Client: Here are the target and the starting binder.

Target, an AbiEii nucleotidyl transferase toxin from a type IV toxin-antitoxin system of Actinomycetes: MERPGELSELQVTVAHLFFGLPEADGFLVAGGAALVASEMIMRPTEDIDLFTSAPTASVSQASRAFISALREVGFEVVVVQDAPTFCRLVVSRAAHETMVDLAVDSPPQQQPTVTVLGPTLAPLELAGRKLLALFGRAEARDFADVFVLADQFGKAALIEEAQRQDPGFDLVVLAQMVGTLGRFDDDEVPLHPQRAAAAIRFFKDWAEELHEA

Starting nanobody: DVQLVESGGGLVQAGGSLRVSCAASGRTSDTDAMGWFRQAPGKEREFVAAIRLANGVTYYADSVKGRFTISRDSAKNTVYLQMNSLKPEDTAVYYCAALIRHGGYRPPNEGIYDYWGQGTQVTVSS

A model of the two together, with the target as the first chain:
Amino acid sequence: MERPGELSELQVTVAHLFFGLPEADGFLVAGGAALVASEMIMRPTEDIDLFTSAPTASVSQASRAFISALREVGFEVVVVQDAPTFCRLVVSRAAHETMVDLAVDSPPQQQPTVTVLGPTLAPLELAGRKLLALFGRAEARDFADVFVLADQFGKAALIEEAQRQDPGFDLVVLAQMVGTLGRFDDDEVPLHPQRAAAAIRFFKDWAEELHEA
Amino acid sequence: DVQLVESGGGLVQAGGSLRVSCAASGRTSDTDAMGWFRQAPGKEREFVAAIRLANGVTYYADSVKGRFTISRDSAKNTVYLQMNSLKPEDTAVYYCAALIRHGGYRPPNEGIYDYWGQGTQVTVSS
């Protein structure tokens, strides 16, 4: 029922193998795994997101080197998608697996940090990207993460960071997307059940506040 | 994989209008955004317009803002670019592109698009 936010041993091992490659230069950890590794959220994540904006980095070269290195040490690797600027892998060994995405992304605006996974996008930038995920797609996990992150950074800081990262960010549209929370059953949002009612009130209040602005 | 097919290009006089279309097929359910880029002879490919599919937010290059409109027909997995008040400098091959990654990425950035069409020629005569 409760799922504490933790990284698996597989995820840490796979990330360390990646960042040991010369081809990993210029990549940063982002997304849910970065949030967990930065101790910003405490839910399990099944994905590792690795992105680069460096002109000398290549998703194709990094993915090929990574796949080869993984298989050499005994991992099974399934290539789900393979495009010039995006690669999606399922990496498994024994009964454990993780998805790994390699992608080109926009340049970071703040100095990267270092986590147990490796070089990682700065905390405020991670939080702002999560608000942009809610704004852009509004999945159940985005609500859960934004609820937790708004407590840490405040709604105003998340909005400011989202605006800095995406000039298309719009508070009227955000209010609309926040209002879609009701399409999920309480158990679909990955929060402790004791927090579900508070999250519903938080987003209801936020949507009302955004409509008045 | 996603396949993108552009259509609707052609020759038009300055001041005229043209609509180009991009039909997407294949694994389209995870597409976050679709966009248009263009490349004139001897120039680098440049951003024109993009739309996020879940929330409808649009993005435009300054050079086309107010003249071009991007729209979508989600039932047909098709995006359109309505080009009005066309100028000779709008002459280019127009490419459709699709972004399949999660939200949080900024659609005007060419480097984040995963799939590209073959392009359709638009020629604006004086």

What is the site like?

Consultant: All structures and binding outcomes here are computed, with no experiments behind them. Numbering runs sequentially along each chain, without an antibody scheme. The nanobody's CDR2 meets a largely hydrophobic patch around target F135, V173 and M177, and also reaches D166. CDR3 lies across target T85, F86 and D105, while CDR1 touches Q81. The starting design is our first reference, and any candidate that beats the reference replaces it.

Client: Binder P108, in CDR3, has no stable contact with the target. Does P108V give better affinity?

Consultant: No, predicted affinity is poorer. Valine makes no lasting contact either, but the pose shifts, and binder I100 leaves target F86. Proline restricts the backbone, so it may be holding the loop in shape.

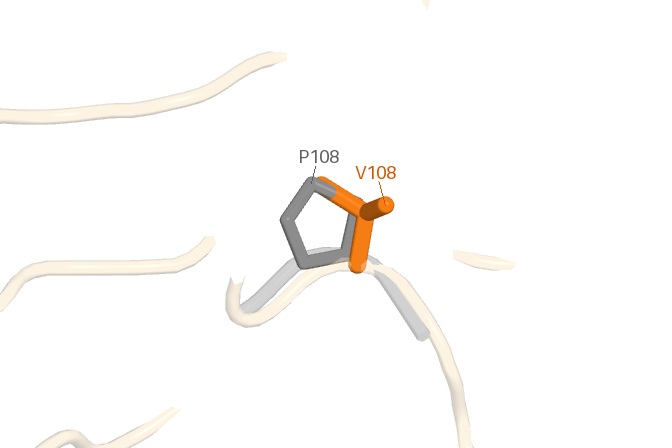
P108V, with the old binder overlaid on the new pose and no target residue near enough to draw; close-ups show old side chains in gray, new ones in orange and target residues in blue. The close-ups each come from a single predicted structure, whose polar contacts are dashed; some don't hold up in repeat predictions, and the text doesn't count them.

Client: What happens with A54I+P108V? Binder A54, in CDR2, only grazes target G136 and R137.

Consultant: Binding probably stays level. I54 reaches target M177, while the pose shifts and binder R52 loses its salt bridge to target D166. The added hydrophobic contact may offset the cost of P108V, but the reference stands.

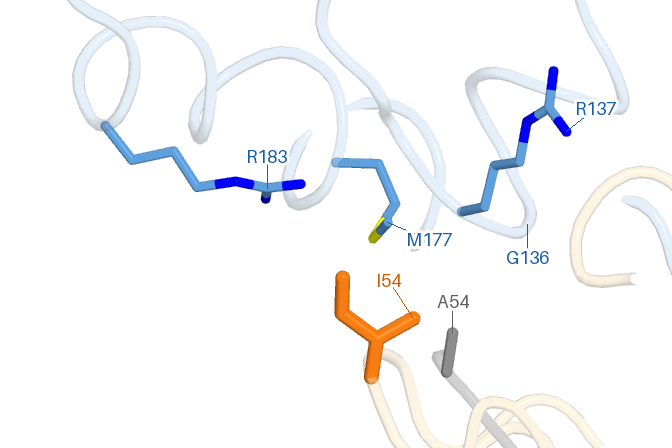
A54I with target G136, R137, M177 and R183.

Client: Binder G111, in CDR3, brushes target T85 and V104. Which way does G111H move binding?

Consultant: Upward: predicted binding improves, making this the reference. Histidine itself only skims target V104, D105 and S106. Elsewhere, binder Y105 settles against target L132 and A133, and the backbone of binder R101 hydrogen-bonds to target R88. The benefit looks indirect, perhaps because replacing a flexible glycine favors a better-fitting loop shape.

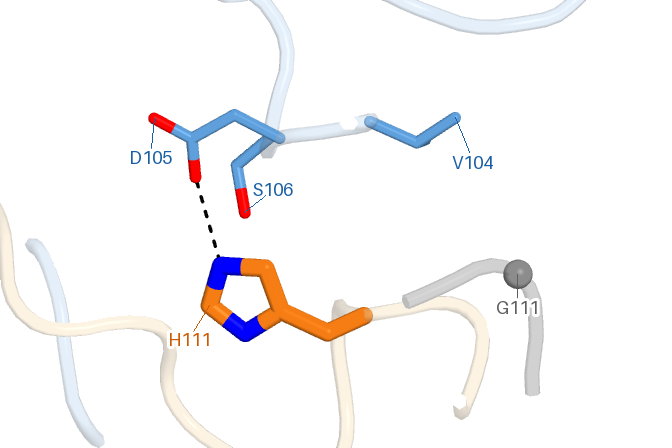
G111H with target V104, D105 and S106, the old binder overlaid on the new pose.

Client: Binder P108 still has no stable contact. How would you characterise P108V on this reference?

Consultant: Predicted binding is severely impaired. Valine again finds no partner and the pose moves, separating binder I100 from target F86 and binder D30 from target R88. That supports a structural role for the proline.

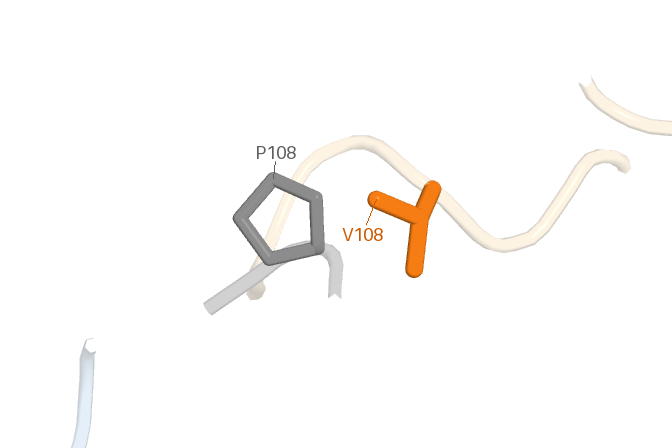
P108V, with no target residue close enough to draw.

Client: In CDR3, binder N109 lightly touches target P167, and Y115 rests against target A83. Would N109G+Y115R hurt?

Consultant: No, it is predicted to help, and becomes the reference. R115 keeps the A83 contact and hydrogen-bonds to the backbone of target D82, while G109 has no lasting contact. Arginine's reach may suit that edge, or glycine may ease the loop's turn; their contributions can't be separated.

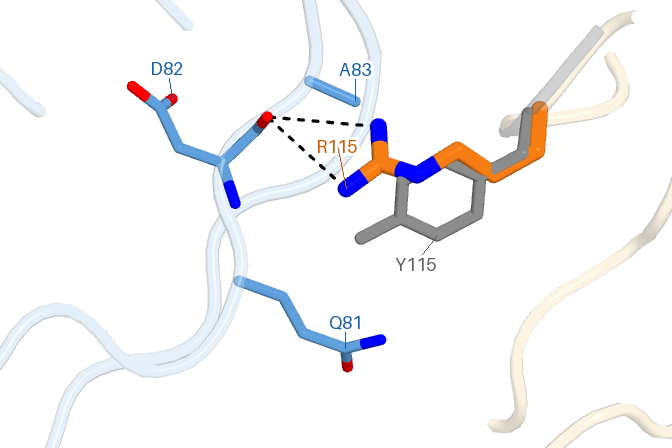
Y115R with target Q81, D82 and A83.

Client: Binder A54 now lies against target R137, and I100 against target Q81 and F86. Does A54R+I100P give better affinity?

Consultant: No, poorer affinity is expected. R54 hydrogen-bonds to the R137 backbone but brings positive charge near target R183. P100 keeps F86 and loses Q81, and the salt bridge from binder D30 to target R88 disappears. Charge repulsion or proline's backbone constraint could be responsible.

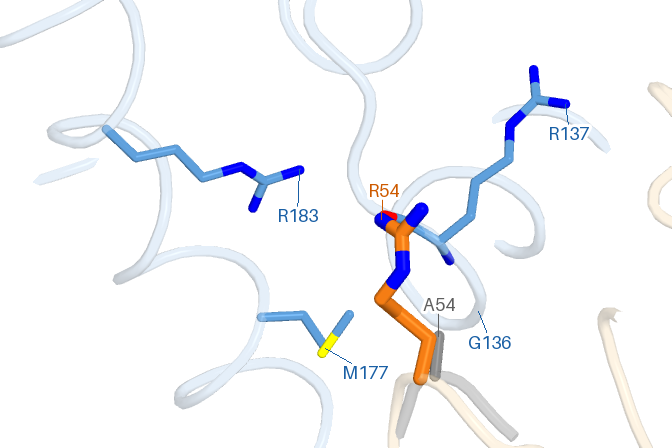
A54R with target G136, R137, M177 and R183.

Client: What happens with R101K+H102W in CDR3? Binder R101 touches target R137, forms a salt bridge with E139 and bonds through its backbone to R88. Binder H102 sits among target D49, L50, F86, D101 and A103, hydrogen-bonding to the L50 backbone.

Consultant: Binding probably stays level, so the reference stays. K101 keeps the backbone bond but loses E139. W102 occupies much the same pocket and reaches target F51 and D105. A larger ring seems to fit, though any benefit may be cancelled by lost polar contacts.

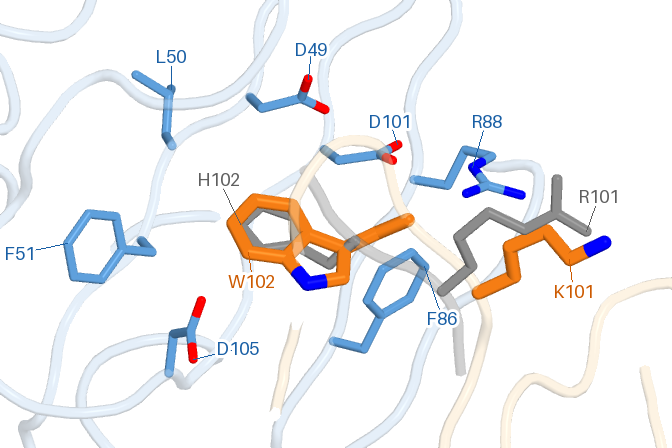
R101K+H102W with target D49, L50, F51, F86, R88, D101 and D105.

Client: With binder H102 in that pocket, which direction does H102G take binding?

Consultant: Sharply downward in the prediction. Glycine makes no stable contact, and the binder's neighboring I100 and R101 lose their holds on target F86 and R88. The ring probably anchors this whole stretch of CDR3.

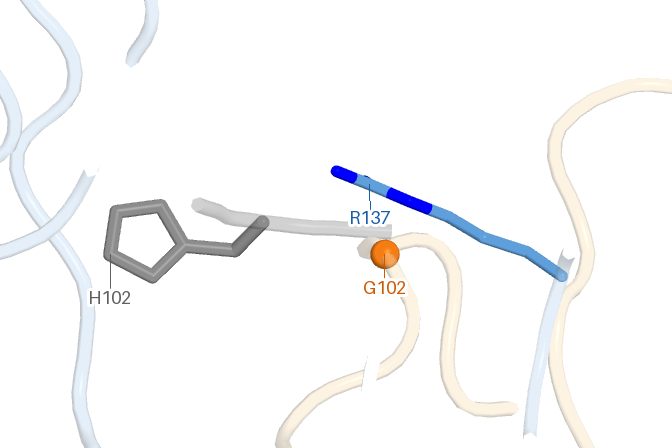
H102G with target R137, the old binder overlaid on the new pose.

Client: Binder N55, in CDR2, hydrogen-bonds to the backbone of target F135 and touches V173 and M177. How does N55T fare?

Consultant: Modelled binding is strongly impaired. Threonine keeps V173 and M177 but loses the hydrogen bond. Its shorter, branched side chain probably cannot place a donor where asparagine's amide does.

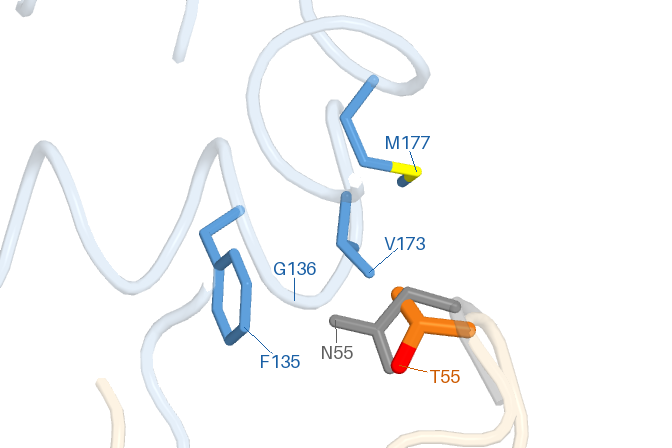
N55T with target F135, G136, V173 and M177.

Client: Binder R106, in CDR3, hydrogen-bonds to the backbone of target V104 and lies along D105. Would R106V hurt?

Consultant: Yes, it's predicted to hurt. Valine loses both contacts, and the backbone bonds from binder G103 to target D49 and binder G104 to target R137 also go. Arginine's length and hydrogen-bond donors likely help fasten the loop.

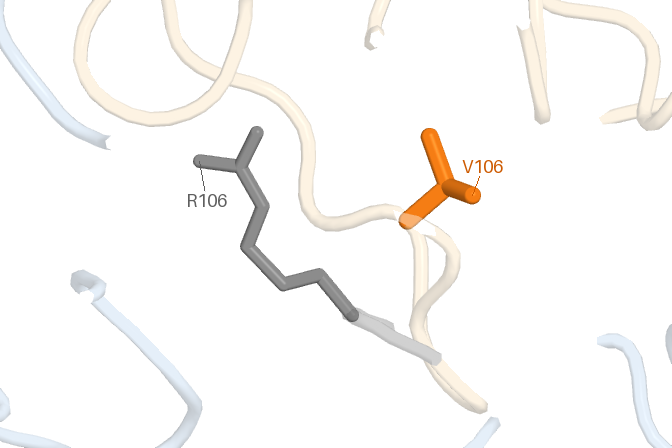
R106V, with the old binder overlaid on the new pose and no target residue near enough to draw.

Client: Binder G104 has just that backbone bond to target R137. Does G104D give better affinity?

Consultant: Yes, better predicted affinity, and it becomes the reference. The aspartate nestles against target G31 and forms salt bridges with K130 and R137. Pairing with those positive side chains apparently outweighs having the target's acidic D142 nearby.

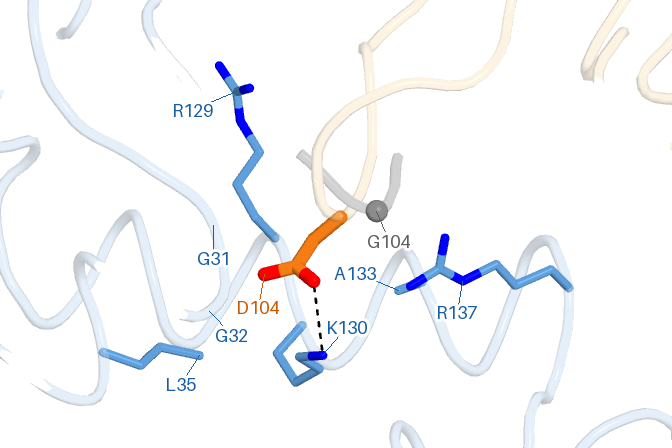
G104D with target G31, G32, L35, R129, K130, A133 and R137.

Client: Binder D30, in CDR1, forms a salt bridge with target R88. What happens with D30S?

Consultant: Binding probably deteriorates. Serine is neutral and makes no lasting contact, so the lost charge pair is the likely cause.

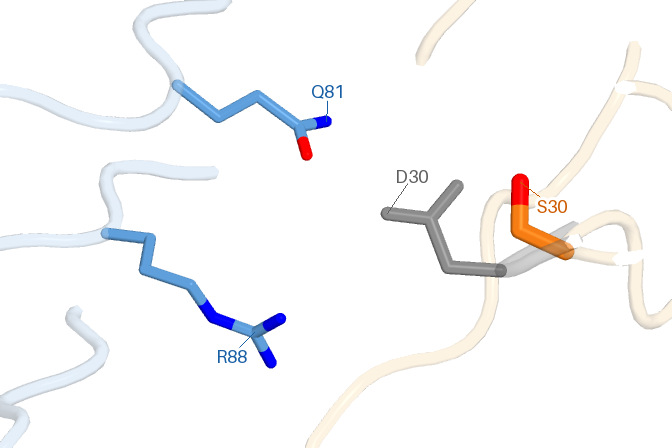
D30S with target Q81 and R88.

Client: Which way does D30E+H102E move binding? Binder D30 pairs with target R88, and H102 now lies among target F51, F86, D101 and A103.

Consultant: Downward, by the prediction. E30 keeps the charge but not the salt bridge, suggesting that length matters. E102 gives up the pocket contacts and makes only a backbone bond to target R137; an acid plausibly fits poorly beside phenylalanines and target D101. Either substitution could account for the decline.

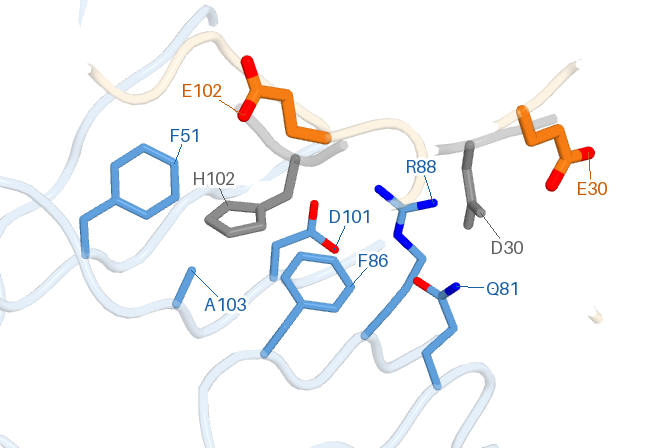
D30E+H102E with target F51, Q81, F86, R88, D101 and A103.

Client: Binder Y59, in CDR2, hydrogen-bonds to target D166 and touches G168. How would you characterise Y59N?

Consultant: Predicted binding is essentially unchanged, so we keep the reference. N59 has no stable contact, but binder R52 regains its salt bridge with D166, which may compensate.

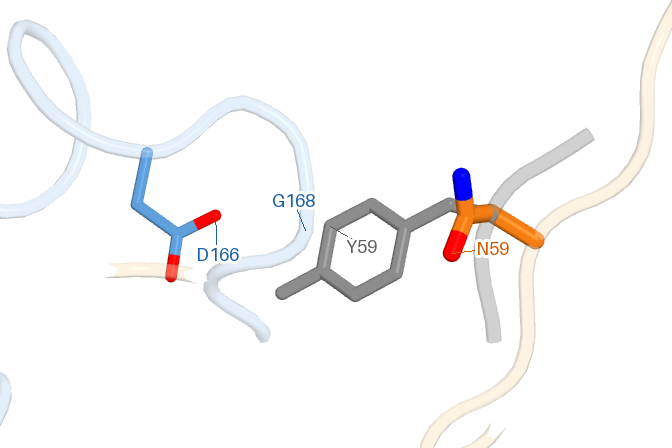
Y59N with target D166 and G168.

Client: Would Y59L+D104N hurt? Binder Y59 has those same contacts, and D104 pairs with target K130 and R137.

Consultant: No, likely no real effect on modelled binding, and the reference holds. L59 loses contact, and binder R52 again takes up D166. N104 loses the salt bridges but touches target A30 and G31 and hydrogen-bonds to target D105, while binder D32 pairs with R137. These replacements may explain why the charge at 104 is dispensable here.

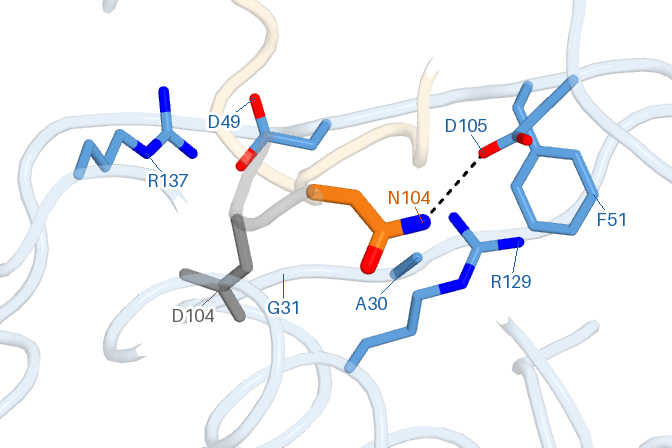
D104N with target A30, G31, D49, F51, D105, R129 and R137.

Client: Binder G103 hydrogen-bonds through its backbone to target D49. Does G103Y give better affinity?

Consultant: No, much poorer predicted affinity. Tyrosine touches D49 and hydrogen-bonds to target R141, but neighboring binder D104 loses its salt bridges to K130 and R137. The bulky ring probably displaces the loop tip.

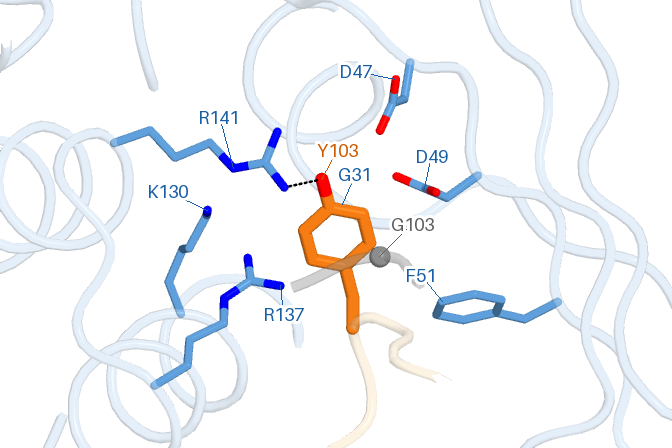
G103Y with target G31, D47, D49, F51, K130, R137 and R141.

Client: What happens with N55L+Y113S? Binder N55 bonds to the target F135 backbone beside V173 and M177, and Y113, in CDR3, just grazes target T85.

Consultant: Binding probably deteriorates a great deal. L55 contacts F135, V173 and M177 but cannot make the hydrogen bond, while S113 still only grazes T85. As with N55T, the missing bond is a likely cause, though Y113S may contribute.

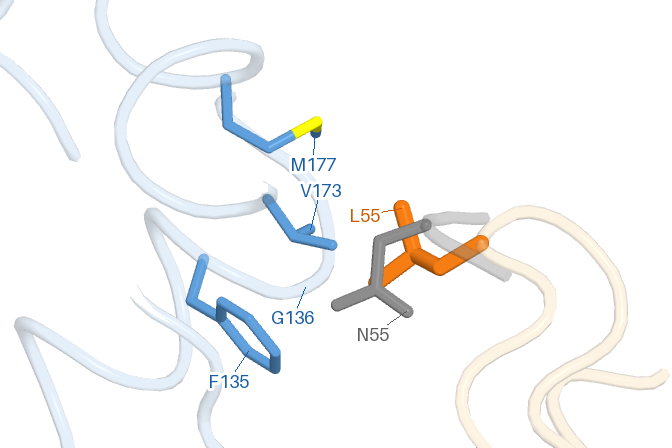
N55L with target F135, G136, V173 and M177.

Client: Which design comes out best overall?

Consultant: The one carrying G104D+N109G+G111H+Y115R. Its predicted binding is far better than the starting design's, and its interface is modelled with confidence.

Final nanobody: DVQLVESGGGLVQAGGSLRVSCAASGRTSDTDAMGWFRQAPGKEREFVAAIRLANGVTYYADSVKGRFTISRDSAKNTVYLQMNSLKPEDTAVYYCAALIRHGDYRPPGEHIYDRWGQGTQVTVSS

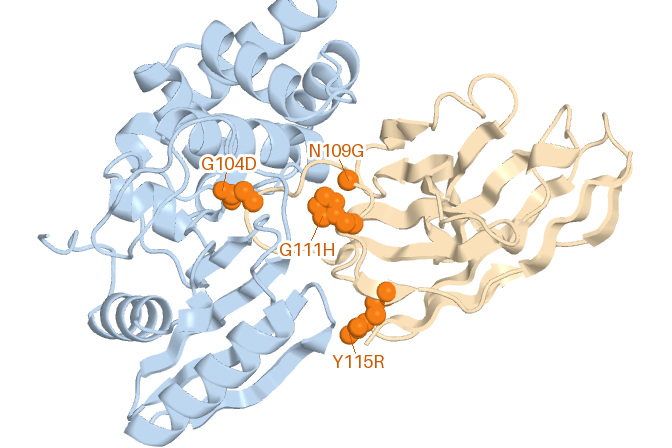
The whole final complex, with the target in pale blue, the binder in pale orange and side chains that differ from the start as orange spheres.

Client: So what does this target want from a binder?

Consultant: The predictions favor a ring at binder 102, in the pocket by target F51 and F86: histidine, or possibly tryptophan. They favor asparagine at binder 55 for the target F135 backbone, aspartate at binder 30 for target R88, and arginine at binder 106 for the target V104 backbone. At binder 104, aspartate facing target K130 and R137 beats glycine, though asparagine holds level alongside Y59L.

Loop shape appears to matter too, with glycine favored at binder 103, proline at 108 and histidine at 111. G109 and R115 are supported only as a pair, and binder 59 is tolerant. The predictions argue against emptying the pocket at 102, adding bulk at 103, or giving up the amide at 55, even when the replacement keeps its hydrophobic contacts.